The target is a succinyl-CoA synthetase-like flavodoxin domain-containing protein from a candidate division Zixibacteria bacterium.

Target sequence: MGVIGYFEGTDPLVLANLSITGHSTMPLGNGFDNYGKYVGHITRDDNISVVVGYFHKVLPTHEMEMTVKDVLWTCIKLKIPILLICGREHYGRAKELLGDLAENIRLTAPDRTEEAIIDMIGS

Starting minibinder sequence: SNPLMAELHRLGDDIVFSPDAEKYKYLDQADEVLKKAFADPNLSKADRRDAKSLKRLFDYVRKKLDQ

Computed backbone of the complex, before any changes:
């Protein structure tokens, strides 16, 4: 059973529901908080099966030279599925900002986050 | 969920997904919501952490826009 890694701000009801059904969760840091393990430092031993968080937690803007690659490279290298949350109205722009990384990243709306996590981990 | 934090997350999306010229108004709105969140004595420990993280993130965005 894998661990669900999450960025701060992920809906605590979603996390609680996953915990009730037997899934472990682990807070991850994005460089702007110090609560969880910095996402760049995760390893295979952390047993993380998915990383979830708001899109704005990992990519503030493409014009600023900071990319999702700079934040999420370890997840991509370790082939950990990535779920980013934003409103459906933003999906087109989000895919634009992700560029080539869109193939490695799933988008979901806030109200479909729990469903998407369950689908991605196969439980 | 806390309505101030929900508004902050919507503003976070607005900041990321809007053109650079429009980001300043959303950053200003986010600063006002953050002020209210930090002033709320009932804000949970988790929400306070998230608000502090969002402020650092939004300050970073503003700094990069000013360059």
């Amino acid at each position: 059973m894998g661990v669900i890694g999450y960025f701060e701000g992920t809906d605590p009801l979603v996390l609680a529901n996953l915990s009730i059904t037997g899934h472990s969760t682990m807070p991850l840091g994005n460089g702007f908080d110090n609560y969880g393990k910095y996402v760049g430092h995760i390893t295979r031993d952390d047993n993380i099966s998915v990383v979830v968080g708001y899109f704005h937690k990992v990519l503030p803007t493409h014009e600023m030279e900071m990319t999702v690659k700079d934040v999420l490279w370890t997840c991509i290298k370790l082939k950990i599925p990535i779920l980013l949350i934003c409103g459906r109205e933003h999906y087109g722009r989000a895919k634009e900002l992700l560029g080539d990384l869109a193939e490695n990243i799933r988008l979901t709306a806030p109200d479909r986050t729990e469903e998407a996590i369950i689908d991605m981990i196969g439980s | 969920s806390n309505p101030l934090m929900a508004e902050l997350h919507r503003l976070g999306d607005d900041i990321v997904f809007s053109p650079d010229a429009e980001k300043y108004k959303y950053l200003d709105q986010a600063d006002e919501v953050l002020k209210k969140a930090f002033a709320d004595p009932n804000l949970s420990k988790a929400d306070r952490r998230d608000a502090k993280s969002l402020k650092r993130l939004f300050d970073y965005v503003r700094k990069k826009l000013d360059q």

Every structure and outcome described here is computed, so what is said about binding is a prediction rather than a measurement.

## D13P and A46E

What happens with proline at binder position 13 in helix 1 and glutamate at 46 in helix 3? The pair is predicted to be harmful relative to the starting design, which remains the template, the best design so far. Binder Asp13 hydrogen-bonds to target His56 and rests against His90. Proline touches both, plus target Cys86, but cannot make that bond and may strain the helix. Position 46 only grazes target Glu8, before and after.

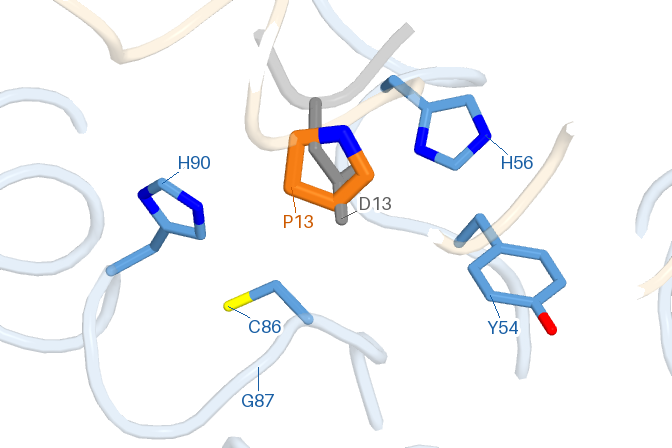
D13P among target His56, Cys86 and His90, with the old side chain gray, the new one orange and target residues blue. Throughout, dashed lines are the polar contacts of just the one model drawn; a bond that most other predictions lack is treated as absent in the text.

## G12Q and D13S

How does helix 1 take glutamine at 12 and serine at 13? This variant is expected to be a much weaker binder. Serine keeps the hydrogen bond to target His56, and glutamine leans on that histidine, which glycine hardly reached. However, binder Val16 loses touch with target Phe55 and His56, so the pair may disturb how the helix sits.

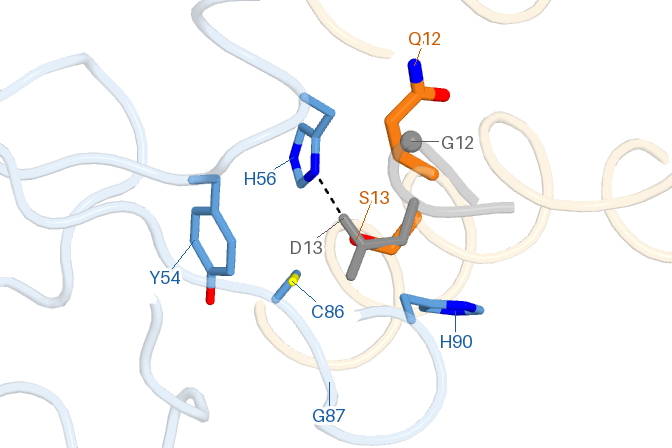
D13S and G12Q near target Tyr54, His56 and His90.

## D50H and L57I

What about histidine at 50 and isoleucine at 57, both in helix 3? The calculation disfavors them. Binder Ile57 keeps leucine's contact with target Phe32 and adds target Lys57 and Pro60. Binder His50 gains a backbone hydrogen bond with target Glu8 but gives up aspartate's salt bridge to target Lys57, a loss that may outweigh the extra packing.

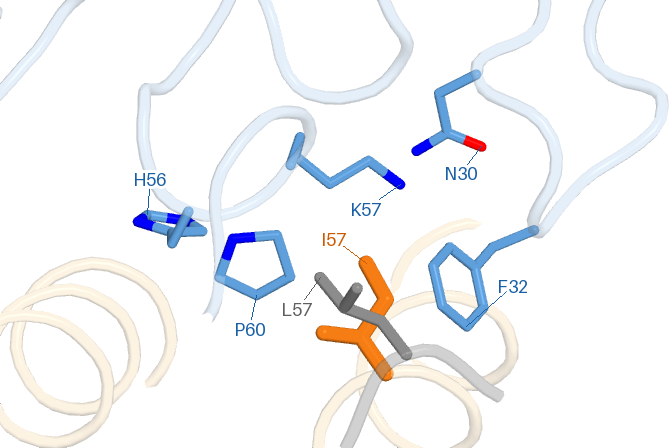
L57I beside target Phe32, Lys57 and Pro60.

## D13R and A46G

How does the binder fare with arginine at 13 and glycine at 46? The combination is predicted to be very harmful. Arginine contacts target Cys86 in place of His56 and His90, while position 46 still just skims target Glu8. The long side chain may fit poorly, or glycine may loosen helix 3; this variant cannot separate the two.

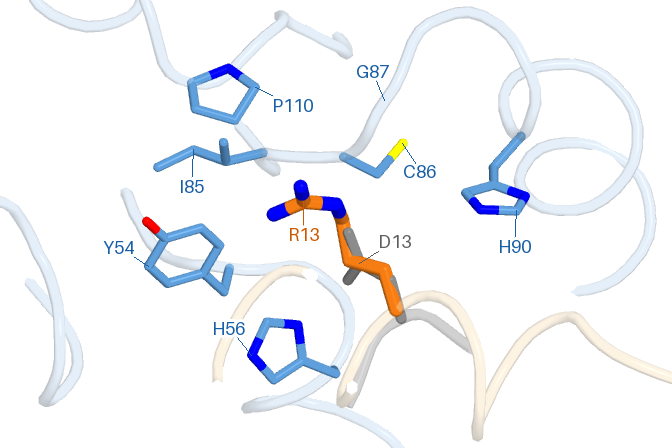
D13R with target His56, Cys86 and His90.

## D13E and D50E

Does it matter if these binder aspartates each grow by one carbon? It does: the variant is strongly disfavored. Binder Glu13 trades the bond to target His56 for one to the Gly87 backbone and approaches the target's acidic Glu89. Binder Glu50 keeps the salt bridge with target Lys57 but nears target Asp33. The extra reach may carry both carboxylates into repulsion.

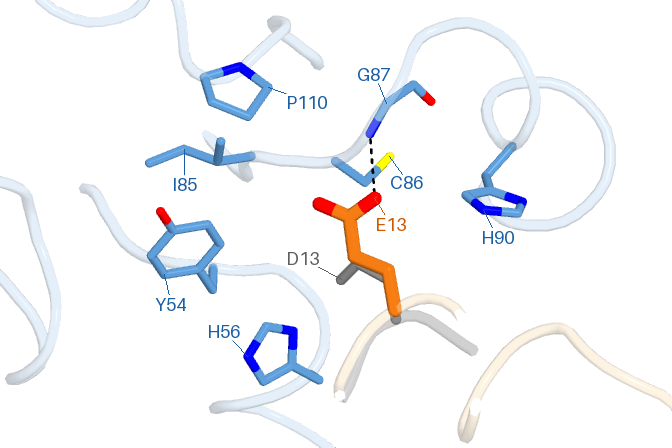
D13E among target His56, Cys86, Gly87 and His90.

## S53D

What does a negative charge do at position 53 of helix 3? It is predicted to be helpful, and this variant becomes the template. Serine only brushed the target, whereas aspartate forms a salt bridge with target Lys57, already the partner of binder Asp50. That attraction appears to outweigh having target Asp33 close by. Binder Asp50 also settles against target Gly9, and binder Leu57 against target Lys57.

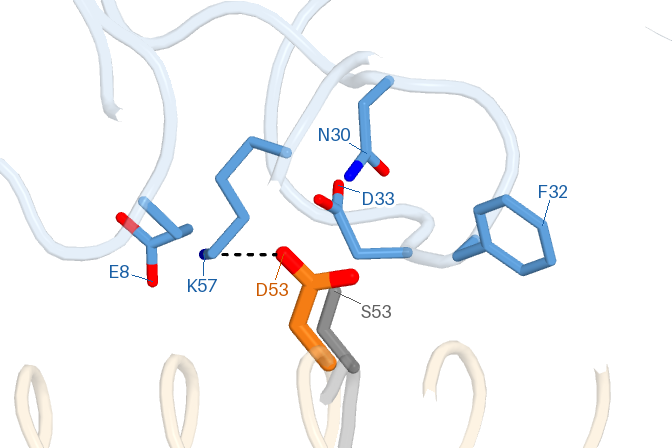
S53D beside target Asp33 and Lys57.

## H9Y

Can tyrosine stand in for binder His9 in helix 1? The calculation strongly disfavors it. Histidine nestles among target Gly9, Tyr54 and His56 and hydrogen-bonds to Tyr54. The larger ring may not fit there, though the variant yields no reliable bound structure in which to check.

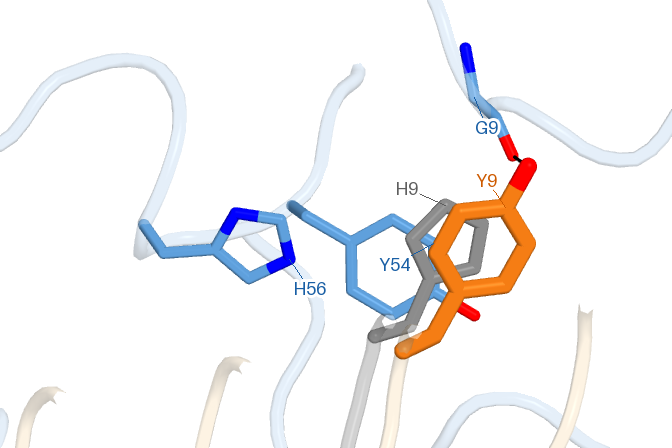
H9Y with target Gly9, Tyr54 and His56.

## D50H

What does histidine at 50 do alone, now that the binder carries Asp53? Much weaker binding is expected. Histidine stays against target Glu8 and Gly9 and adds a backbone hydrogen bond, but the salt bridge to target Lys57 disappears. Binder Asp53 loses its own bridge too, so the neighboring acid does not cover for the missing charge.

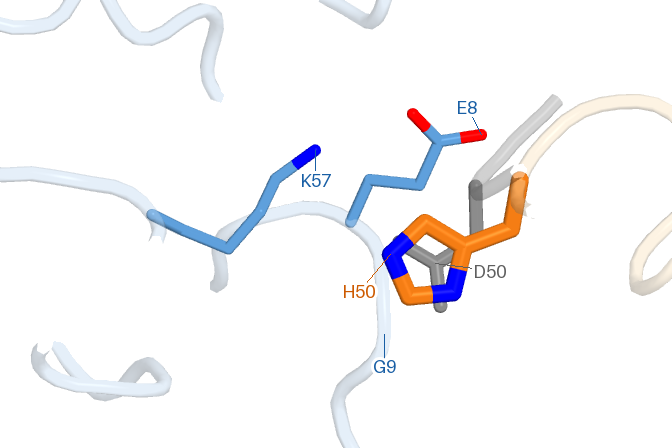
D50H near target Glu8, Gly9 and Lys57.

## D50G and L57F

What if helix 3 takes glycine at 50 and phenylalanine at 57? These replacements are predicted to be very harmful. Glycine has nothing to offer target Lys57, and phenylalanine keeps target Phe32 while losing leucine's contacts with target Lys57 and Leu59. The whole binder shifts, and in helix 1 Asp13 loses its bonds to target His56 and Gly87.

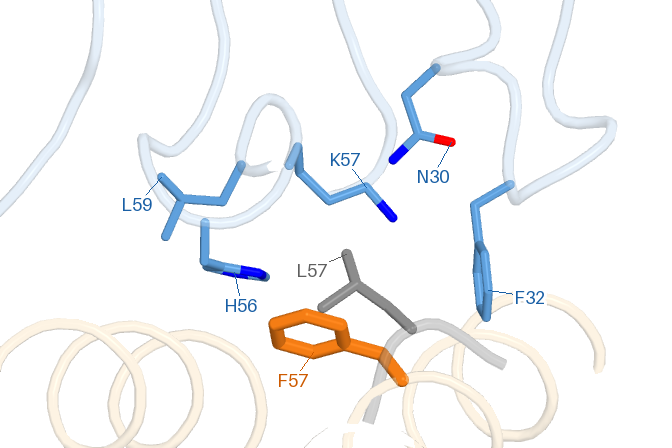
L57F with target Phe32, Lys57 and Leu59.

## D50Q and L54I

How do glutamine at 50 and isoleucine at 54 suit helix 3? Together they are strongly disfavored. In the template, binder Asp50 and Leu54 both meet target Lys57, by salt bridge and by packing respectively. Losing the charge is a plausible cause, but the variant's placement is too uncertain to show new contacts.

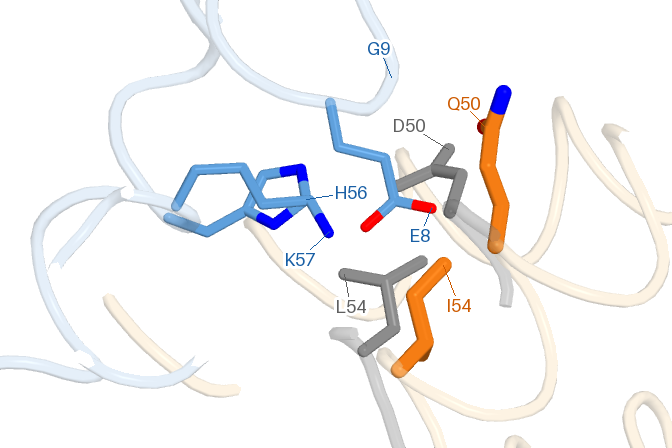
D50Q and L54I near target Glu8 and Lys57.

## D53E

Does the length of the acid at binder position 53 matter? Glutamate is predicted to be harmless but no real gain, so the template keeps aspartate. The salt bridge to target Lys57 persists, as does the proximity to target Asp33. The longer side chain also reaches target Asn30 and Phe32, with no evident benefit.

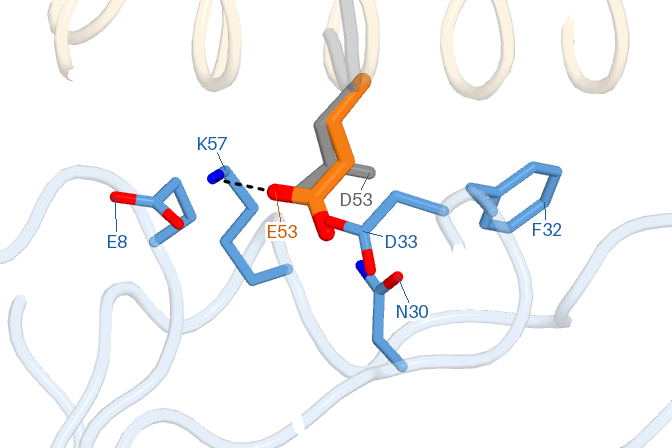
D53E among target Asn30, Phe32, Asp33 and Lys57.

## H9E and L57H

What follows from glutamate at binder position 9 and histidine at 57? The variant is expected to be a weaker binder. Glutamate gains a salt bridge to target Lys57 and bonds to target His56 in place of Tyr54. The new histidine touches target Phe32 and Thr61 but leaves Lys57 and Leu59. Binder Asp13 also loses its bonds to target His56 and Gly87, so the rearrangement seems to cost more than it returns.

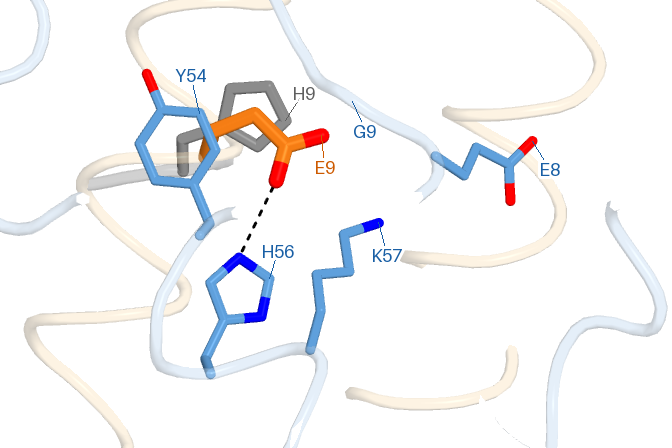
H9E beside target Tyr54, His56 and Lys57.

## D13V

Does a nonpolar side chain suit binder position 13? Valine is predicted to be very harmful. It lies against target His56, Cys86 and His90 without aspartate's hydrogen bonds. Further along, binder Val16 loses target Phe55, and binder Phe17 loses target Cys86 and Leu97. The branched side chain may be unseating these hydrophobic neighbors.

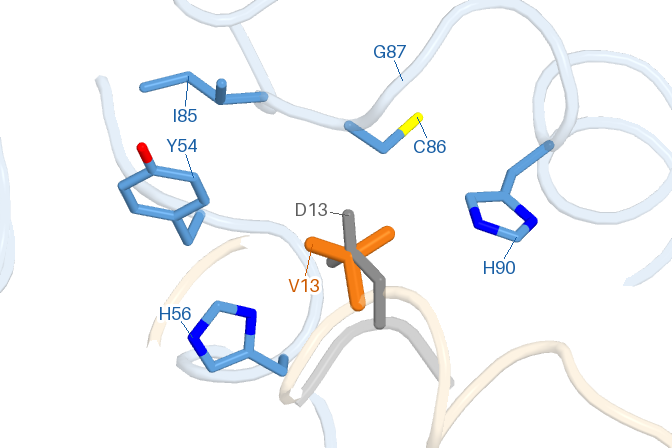
D13V among target His56, Cys86 and His90.

## R56K

Is lysine interchangeable with Arg56 in the binder's helix 3? The calculation is about indifferent, and arginine stays. Lysine still rests on target Phe32 but lacks arginine's hydrogen bond to its backbone, which suggests that this bond contributes little.

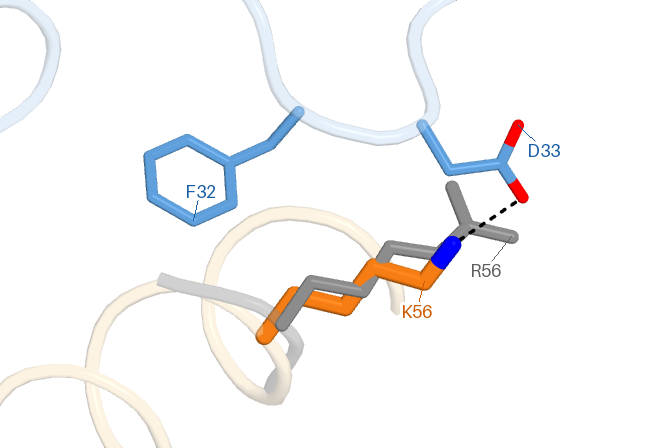
R56K next to target Phe32 and Asp33.

## H9L

How does leucine do in place of binder His9? It is expected to give a much weaker binder. As with tyrosine, no dependable bound arrangement emerges. Leucine can copy neither histidine's flat ring nor its hydrogen bond to target Tyr54, so this site probably needs both the shape and the polarity.

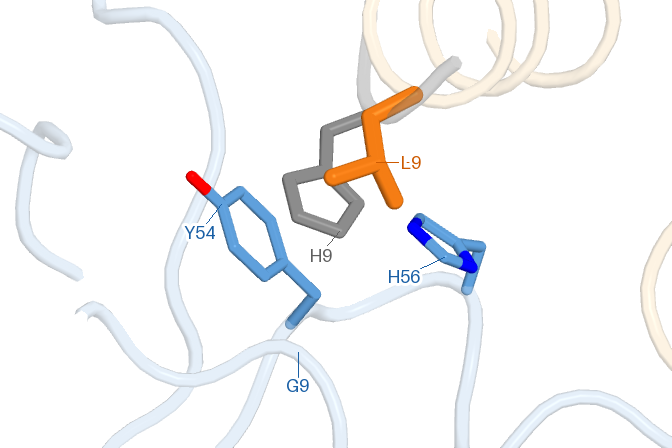
H9L with target Gly9, Tyr54 and His56.

## F17M

Can methionine do the job of Phe17 in helix 1? The replacement is predicted to be harmless, though with no clear advantage it is not kept. Methionine occupies the same patch of target Phe55, Cys86, His90, Arg93 and Ala94, missing Leu97 but adding a backbone hydrogen bond with Arg93. Hydrophobic bulk seems to matter more here than aromaticity.

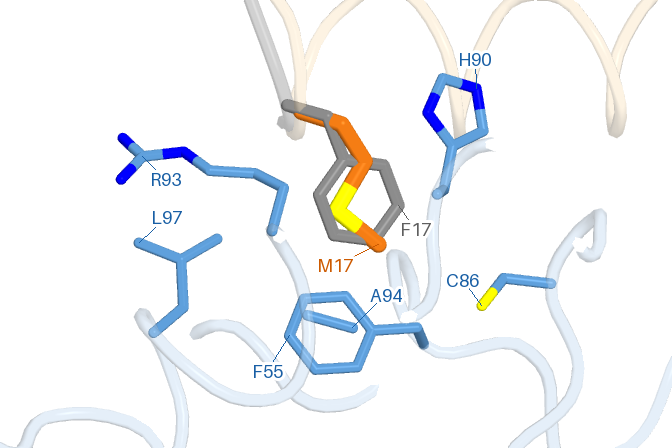
F17M among target Phe55, His90, Arg93 and Leu97.

## D50S

What about a small, neutral hydrogen bonder at binder position 50? Serine is strongly disfavored by the calculation. It bonds to target Glu8 but cannot form the salt bridge with target Lys57, and binder Arg49 loses its own bridge to Glu8. A hydrogen bond appears to be a poor exchange for this network of charges.

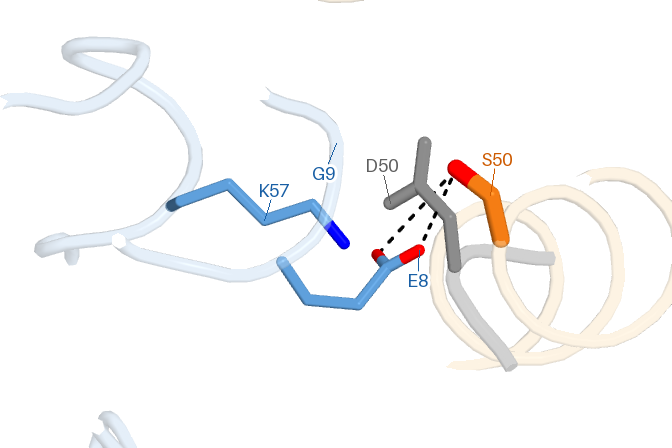
D50S near target Glu8, Gly9 and Lys57.

## G12Q and A46P

How does glutamine at binder position 12 fare when paired with proline at 46? Weaker binding is expected. Glutamine again presses on target His56, while proline makes no lasting contact. Binder His9 loses its packing against His56 and binder Asp13 its bond to it. Both variants with Gln12 also part binder Val16 from target Phe55, hinting at crowding, though neither isolates the glutamine.

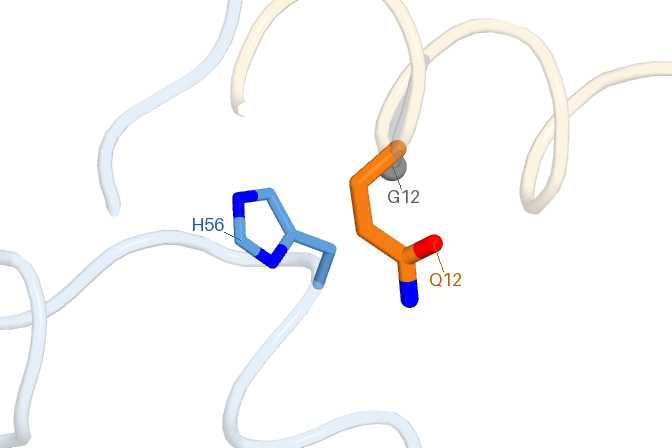
G12Q beside target His56.

## D13G and L57Q

What happens with glycine at binder position 13 and glutamine at 57? The calculation favors the pair, and the variant becomes the template. Glutamine exchanges leucine's packing against target Phe32, Lys57 and Leu59 for a hydrogen bond to the backbone of target His56. Glycine gives up aspartate's bonds, but binder His9 now bonds to target His56, and binder Asp14 to target His90, despite nearing Glu89.

Those last bonds also appear in disfavored variants, so they cannot explain the gain alone. Glycine may relieve crowding, or glutamine may anchor helix 3, but neither replacement is tested separately.

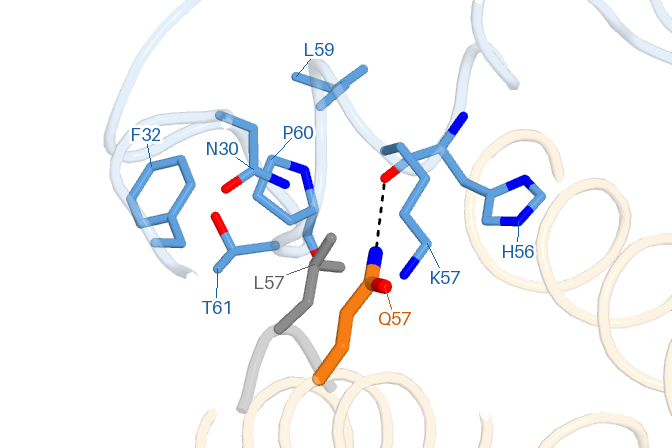
L57Q with target Phe32, His56, Lys57 and Leu59.

## The final design

The best design carries D13G, S53D and L57Q, and is expected to be a much stronger binder than the start, with a confidently predicted interface.

Final sequence: SNPLMAELHRLGGDIVFSPDAEKYKYLDQADEVLKKAFADPNLSKADRRDAKDLKRQFDYVRKKLDQ

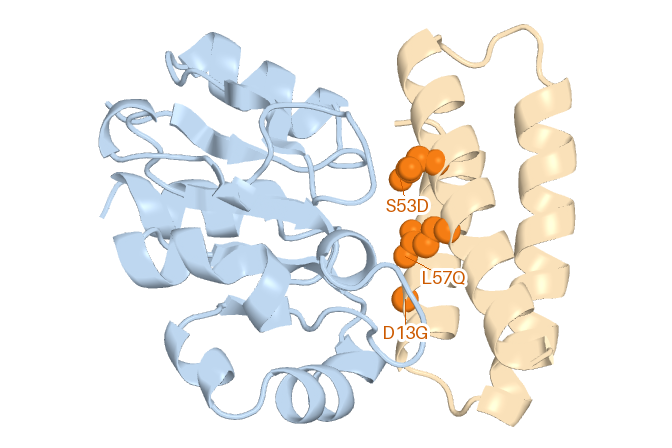
The final complex, with the target pale blue, the binder pale orange and side chains that differ from the start as orange spheres.

## What this target wants

On binder helix 1, the predictions favor histidine at 9, against target Gly9, Tyr54 and His56. Binder Val16 supplies nearby nonpolar contact, and position 17 suits a large hydrophobic residue, phenylalanine or methionine, in the patch around target Phe55 and Ala94. Positions 12 and 13 do best as glycine, although Gly13 is seen only together with Gln57.

On helix 3, they favor acids around target Lys57: aspartate at 50, and aspartate or glutamate at 53. Binder Arg49 pairs with target Glu8, position 56 accepts arginine or lysine beside target Phe32, and glutamine at 57 offers a polar link to the target backbone.

The calculations argue against removing the charge at binder position 50, putting tyrosine or leucine at 9, and placing valine at 13. Variants with extra bulk at 12 or 13 are also disfavored, though those results come from paired replacements.